# A minibinder against a bacterial mobile element protein

Target, a bacterial mobile element protein: MAEALRQEGYRVNRKRVQRLMRLMGLKVFHPRPKRTSQKAKDHRIYPYLLRDRKVERPNEVWCSDITYIPVRGGYFYLVVVLDWYSRKVLSWGLSNTMEAGFCRKVLEEALEGYGKPEIFNTDQGSQYTSGEFLEVLEEAGVAISMDGRGRRQDNRIVERFWRSLKYECVYLLEFEGGKEAREAIGRWIERYNRERPHFGLGGRTPDEVYFGGNLPEV

Starting minibinder, 68 residues: MRKFTPEEREEMRERFEIVAEHVADKPKLAAFLEQARRLLENDPDVSTQEIYAMLIDIFEELLDEEEQ

A model of the two together, with the target as the first chain:
Amino acid sequence: MAEALRQEGYRVNRKRVQRLMRLMGLKVFHPRPKRTSQKAKDHRIYPYLLRDRKVERPNEVWCSDITYIPVRGGYFYLVVVLDWYSRKVLSWGLSNTMEAGFCRKVLEEALEGYGKPEIFNTDQGSQYTSGEFLEVLEEAGVAISMDGRGRRQDNRIVERFWRSLKYECVYLLEFEGGKEAREAIGRWIERYNRERPHFGLGGRTPDEVYFGGNLPEV
Amino acid sequence: MRKFTPEEREEMRERFEIVAEHVADKPKLAAFLEQARRLLENDPDVSTQEIYAMLIDIFEELLDEEEQ
């Protein structure tokens, strides 16, 4: 009874917010049940470590996810690595295929540039459960956390980022192809990190929170 | 970055009023929405991206209220 009422409250609030977004001209995309992971026989699954954790500093938790970016005639895949606390994008990559090691390369760029987190969180997608990807985290001594299947709230920081990217960049520009998408997304991510104030960060930008007010010199 | 057309600006005035009713009991969000409204009203060069970023933040906070 109590759980059913809480679930109904979440559904009602979500529908209310979706209606307000449509009112303001922000189209709401319904998640499609897809990305049916092609299970590899050697995929490893880890428990979710963040359920009752209050993340309180940069580099405590990093997360990663994959989304589609529409272009004329098709889609590109976008991978991001985010610092949870600051919401900073640490690394990203865009590709027209899900080639082997795509997510690993993006992870390695974040590690090279920013050190390592205590915990790394993803969904249970095939790229994130592969030994190729997981070995990078294990060698760095990083704890691995994975979302429960179908629990959108387990990865809400990434969902928030995807909505920002899509409504503030992707849906406004209507890309012709991958080159245009890569250039526009890159410029947007740079400004997002450096210049986009966040209400949830007290008006600070991701860079201000990540670096603690001691921003790198240009 | 694309700017709002005059027609879009006019439509947004009524829409801000509707959203304001849904954040009236949240003083910090109400103030932030008013900041976005004043920015749109008073800055002819404000980009659509800038206003949408503020609106997205408001809606994300409303979504988060069930998780806290």

The site includes a hydrophobic patch around target Leu20, Met21 and Met24, a charged stretch with Arg160, Arg163 and Glu168, and a loop bearing Arg196 and Phe199. The binder meets it mainly through helix 3, supported by helices 1 and 2. All structures and binding outcomes here are computed predictions, and none is measured in an assay. Each candidate is made from and compared with the running best, initially the starting design.

## Helix 1 and the hydrophobic patch

The first candidate, p.Arg15Glu, replaces an arginine that lies against target Leu23 and Met24 and hydrogen-bonds to the Leu23 backbone. Predicted affinity annotation: decline from the running best. The variant cannot be placed reliably on the target. Glutamate is shorter and cannot donate that hydrogen bond, which may account for the loss.

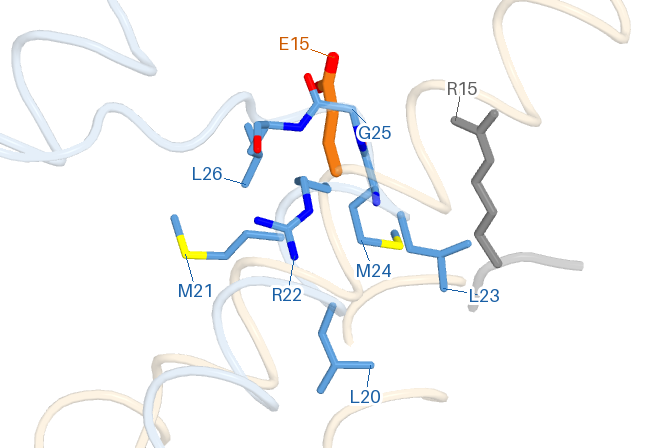
Close-up of p.Arg15Glu laid onto the earlier pose near target Leu23 and Met24, with the old side chain gray, the new one orange and target residues blue. Only one of the repeated predictions is pictured each time, with dashes for its possible hydrogen bonds; the description keeps to bonds found in a majority of the models.

The mutation p.Phe16Asn changes a neighbor that only grazes target Met24. What it does, basically, is reduce predicted binding. No dependable complex emerges, and so faint a contact explains little. The ring may instead support the binder's own fold.

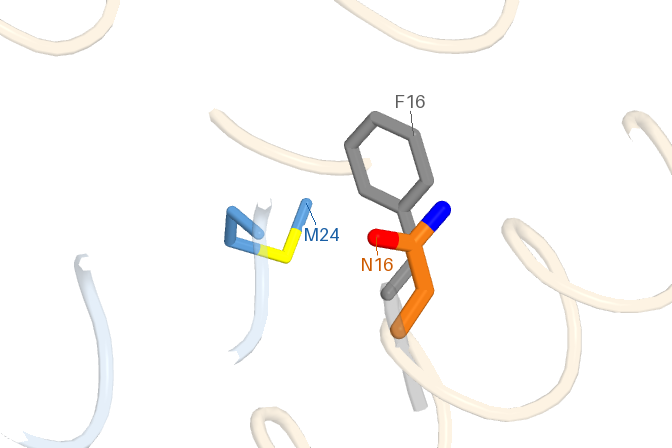
The mutation p.Phe16Asn laid onto the earlier pose, with target Met24.

## Helix 3 and its flanks

In helix 3, p.Glu66Met replaces a glutamate resting against target Tyr10 and Asn13. This variant is predicted to bind less tightly than the running best. Its placement is uncertain, but a long hydrophobic side chain may be a poor match for this fairly polar edge.

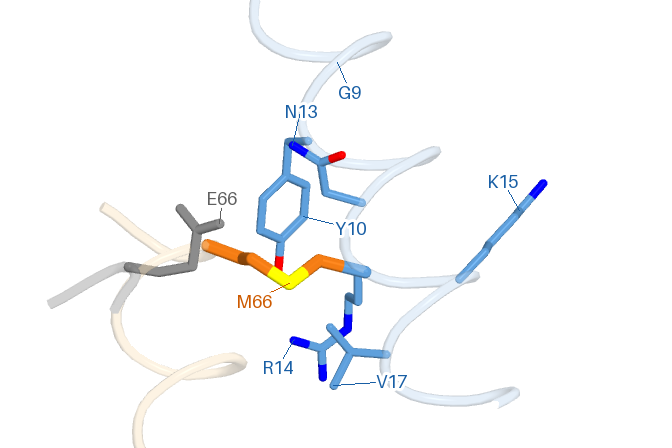
The mutation p.Glu66Met beside target Tyr10, Asn13 and Arg14.

The candidate p.Glu61Leu alters a helix 3 residue touching target Phe199. With it applied, binding is expected to be reduced. Leucine ordinarily suits an aromatic neighbor, and without a trustworthy bound structure the contacts offer no explanation.

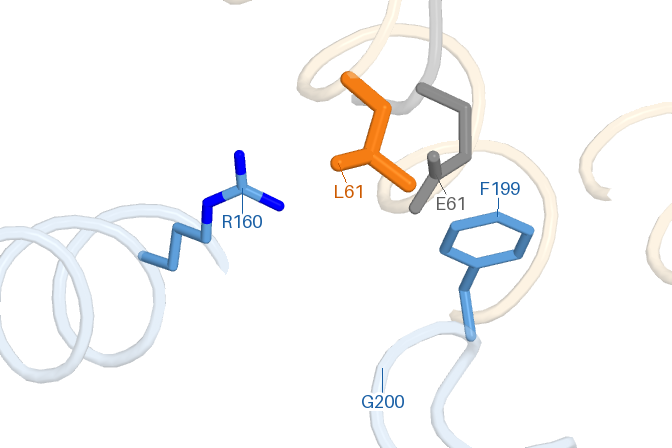
The mutation p.Glu61Leu with target Arg160, Phe199 and Gly200.

The mutation p.Asp57Ser replaces an aspartate that forms a salt bridge with target Arg196, touches Phe199 and hydrogen-bonds to its backbone. Here is the call: predicted binding is down. The new contacts are unresolved, but serine is neutral and shorter, so it probably cannot hold both parts of the loop.

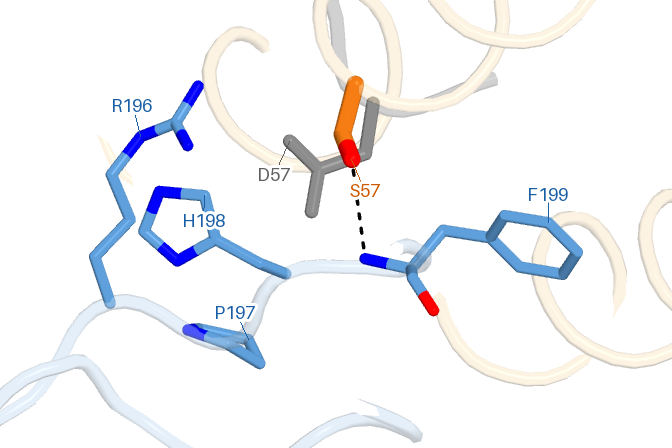
The mutation p.Asp57Ser by the target loop from Arg196 to Phe199.

On the flanking helix 1, p.Phe16Arg puts a positive charge in place of the ring that brushes target Met24. Predicted affinity annotation: decline from the running best. No binding arrangement is assigned with confidence. Since asparagine and arginine both fare worse, hydrophobic character may be what matters here.

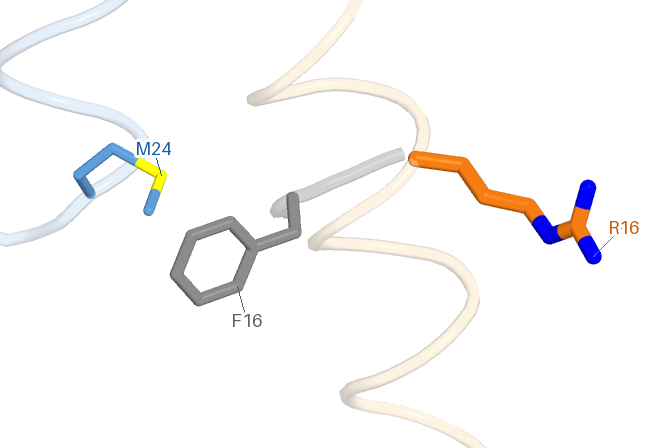
The mutation p.Phe16Arg overlaid on the earlier pose, next to target Met24.

Back on helix 3, p.Glu61Met gives the position beside target Phe199 a flexible, nonpolar side chain. Its effect, basically, is to reduce computed binding. The bound geometry is unclear. Methionine and leucine both remove a charge, so the glutamate may help through solvation or attraction to the target's arginines.

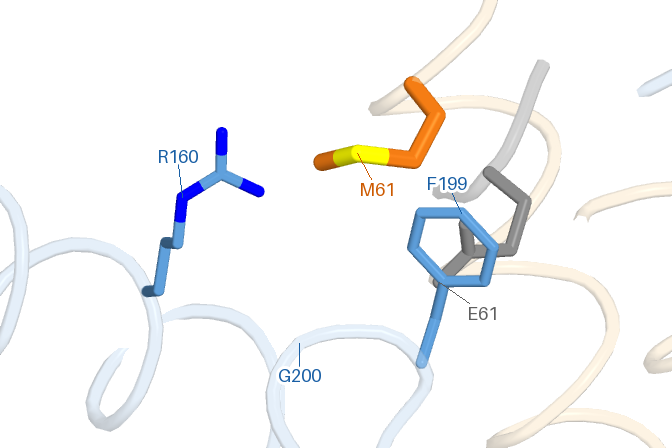
The mutation p.Glu61Met near target Arg160 and Phe199.

The next candidate pairs p.Ala53Glu with p.Glu67Tyr in helix 3. Binder Ala53 touches target Glu168 and hydrogen-bonds through its backbone to Arg196, while binder Glu67 forms a salt bridge with target Arg156. This variant is predicted to bind less tightly than the running best, and its pose is unreliable. A larger, acidic residue beside Glu168 or the missing salt bridge could be responsible, and the pair does not separate them.

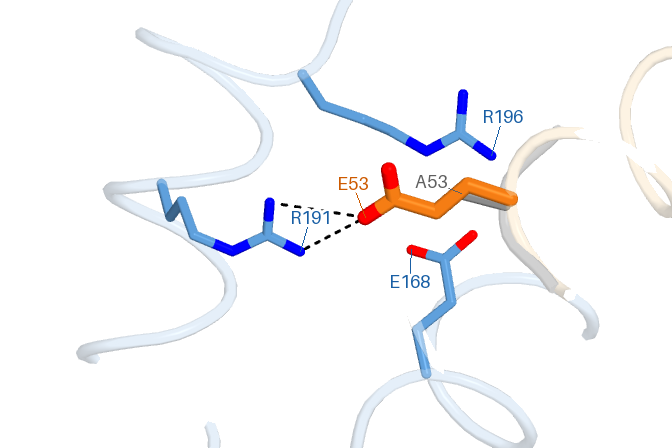
The mutation p.Ala53Glu among target Glu168, Arg191 and Arg196.

Alone, p.Ala53Gly removes the methyl group that meets target Glu168. With it applied, binding is expected to be enhanced, and this candidate becomes the running best. Gly53 keeps the backbone hydrogen bond to target Arg196. Binder Phe32 gains contact with target Pro197, His198 and Gly203, while binder Ile18 and Val19 lose target Leu23 and Met24, respectively. Removing the methyl plausibly lets the binder settle toward the loop.

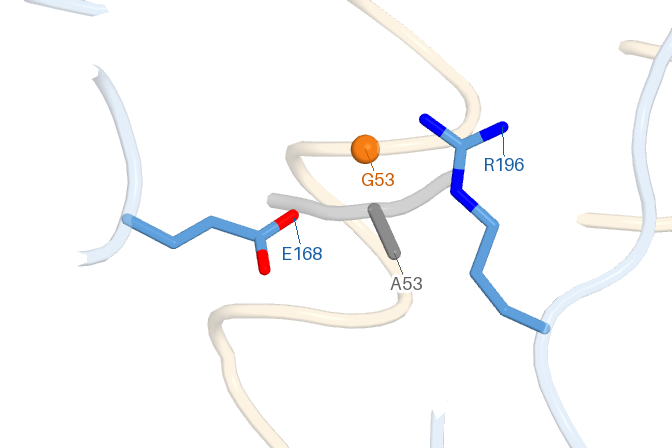
The mutation p.Ala53Gly with target Glu168 and Arg196.

## Along helix 3, from the preceding loop to the tip

The mutations p.Val46Asp and p.Glu66Tyr come together. Binder Val46 sits in a loop with no lasting target contact. Binder Glu66 now touches target Tyr10, Asn13 and Arg14 and hydrogen-bonds to the Arg14 backbone. Here is the call: predicted binding is sharply down. No reliable complex is obtained. Aspartate might disturb the binder's loop, or tyrosine might be too bulky at the tip, but neither is isolated.

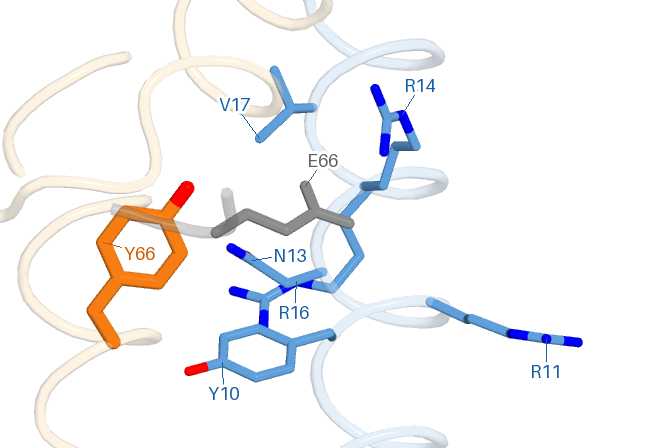
The mutation p.Glu66Tyr laid onto the earlier pose, near target Tyr10, Asn13 and Arg14.

Another pair, p.Glu60Phe and p.Glu66Ala, replaces a glutamate salt-bridged to target Arg163 and the one beside target Tyr10, Asn13 and Arg14. Predicted affinity annotation: improvement over the running best, so both are carried forward with Gly53. Phe60 nestles against target Phe29, Arg163 and Tyr167, while Ala66 touches only Asn13. Binder Asp64 takes up a salt bridge with Arg163, binder Ile18 regains target Leu23, and binder Asp57 comes near the like-charged target Glu168. The new aromatic packing is a plausible contributor, though the credit belongs to the pair.

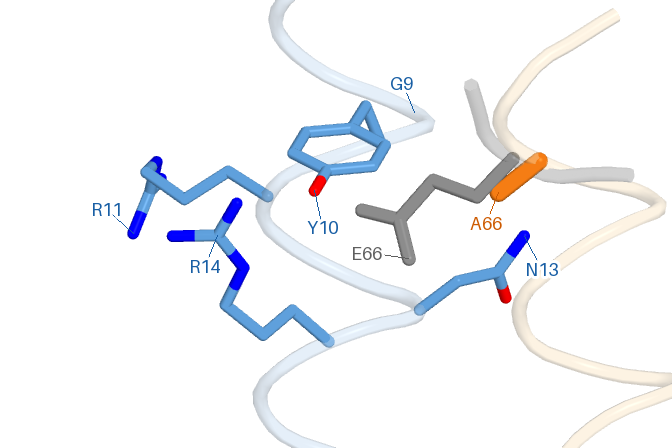
The mutation p.Glu66Ala beside target Tyr10, Asn13 and Arg14.

The candidate p.Phe59Leu shrinks a side chain seated on target Leu20, Met21, Met24 and Leu26. What it does, basically, is leave predicted binding as it was, and Phe59 stays. Leucine reaches the same residues except Leu26, and binder Arg15 loses its hydrogen bond to target Leu23. A smaller hydrophobic residue apparently covers enough of the patch.

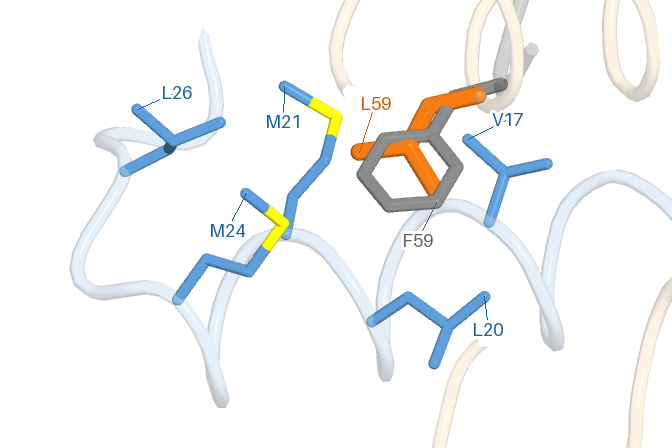
The mutation p.Phe59Leu against target Leu20, Met21, Met24 and Leu26.

## The start of helix 3 and the supporting helices

The mutation p.Glu50Ile replaces a glutamate that forms a salt bridge with target Arg191 but also lies against the like-charged Glu195. This variant is predicted to bind more tightly than the running best, and takes its place. Ile50 rests on target Glu195 and Arg196. Relief of repulsion, together with packing along the nonpolar parts of those side chains, likely outweighs the lost salt bridge.

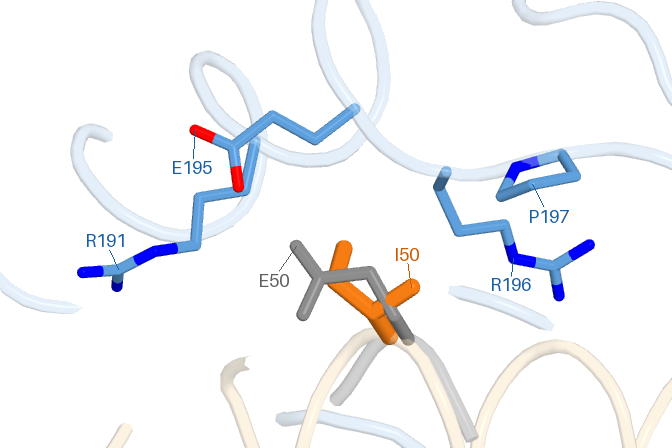
The mutation p.Glu50Ile with target Arg191, Glu195 and Arg196.

Next door, p.Gln49Glu changes a glutamine that contacts target Trp188 and Arg191 and hydrogen-bonds to the Trp188 backbone. With it applied, binding is expected to be maintained, and the mutation is not kept. Glu49 trades those contacts for a salt bridge with Arg191, and binder Glu67 gains a hydrogen bond to target Tyr10. The gains and losses seem to cancel.

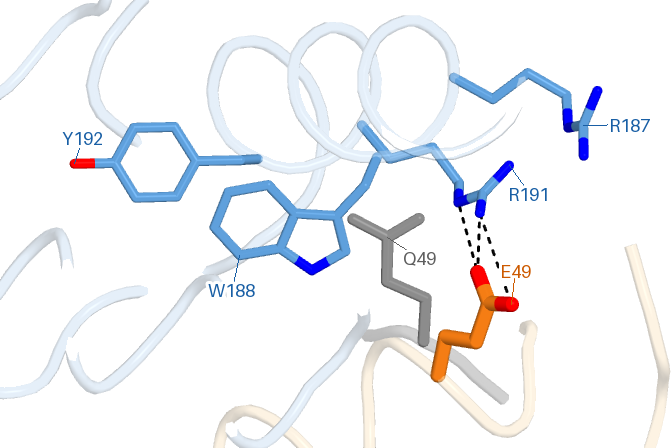
The mutation p.Gln49Glu near target Trp188 and Arg191.

On helices 1 and 2, p.His22Glu accompanies p.Phe32Ile. Binder His22 touches target Arg16 and Leu20, and binder Phe32 spans target Pro197, His198, Phe199 and Gly203. Here is the call: predicted binding is down by a large margin, and neither is kept. Glu22 retains Leu20 and forms a salt bridge with Arg16. Ile32 reaches only Phe199, although binder Gln35 picks up Pro197. Reduced coverage of the loop may explain the drop, but a cost from Glu22 cannot be excluded.

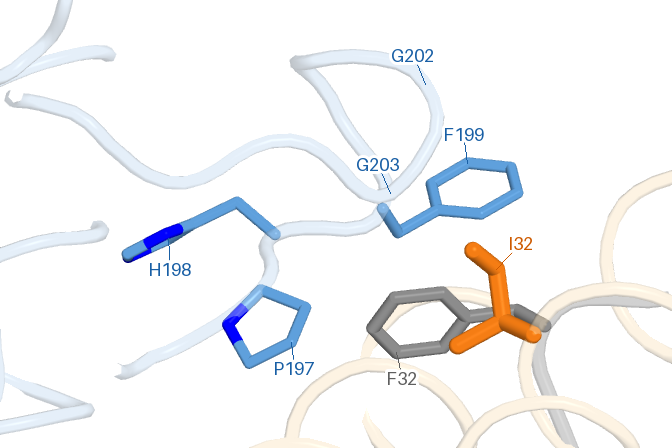
The mutation p.Phe32Ile by target Pro197, His198, Phe199 and Gly203.

## The whole interface

The overall best design carries p.Glu50Ile, p.Ala53Gly, p.Glu60Phe and p.Glu66Ala. It is predicted to bind far better than the start, with a confidently modelled interface.

Its sequence: MRKFTPEEREEMRERFEIVAEHVADKPKLAAFLEQARRLLENDPDVSTQIIYGMLIDIFFELLDEAEQ

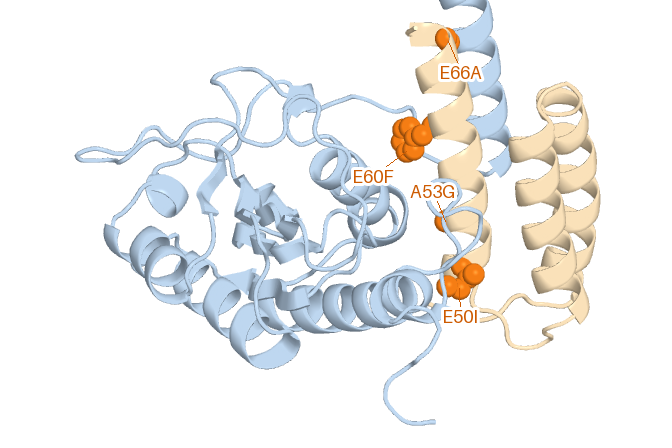
The whole final complex, with the target pale blue, the binder pale orange and side chains that differ from the start as orange spheres.

At the target's Arg196 to Gly203 loop, the predictions favor a binder with glycine at 53, aspartate at 57 and isoleucine rather than an acid at 50. On the hydrophobic patch, they favor arginine at binder position 15 and accept phenylalanine or leucine at 59. Glutamine and glutamate serve about equally at 49. With evidence only from paired mutations, they also favor an aromatic ring at 32 against the loop, histidine at 22, another ring at 60 beside target Phe29 and Tyr167, and alanine at 66.

The predictions argue against polar replacements for binder Phe16, hydrophobic ones for Glu61, large hydrophobic residues at 66, and giving up the polar contacts of Arg15 or Asp57.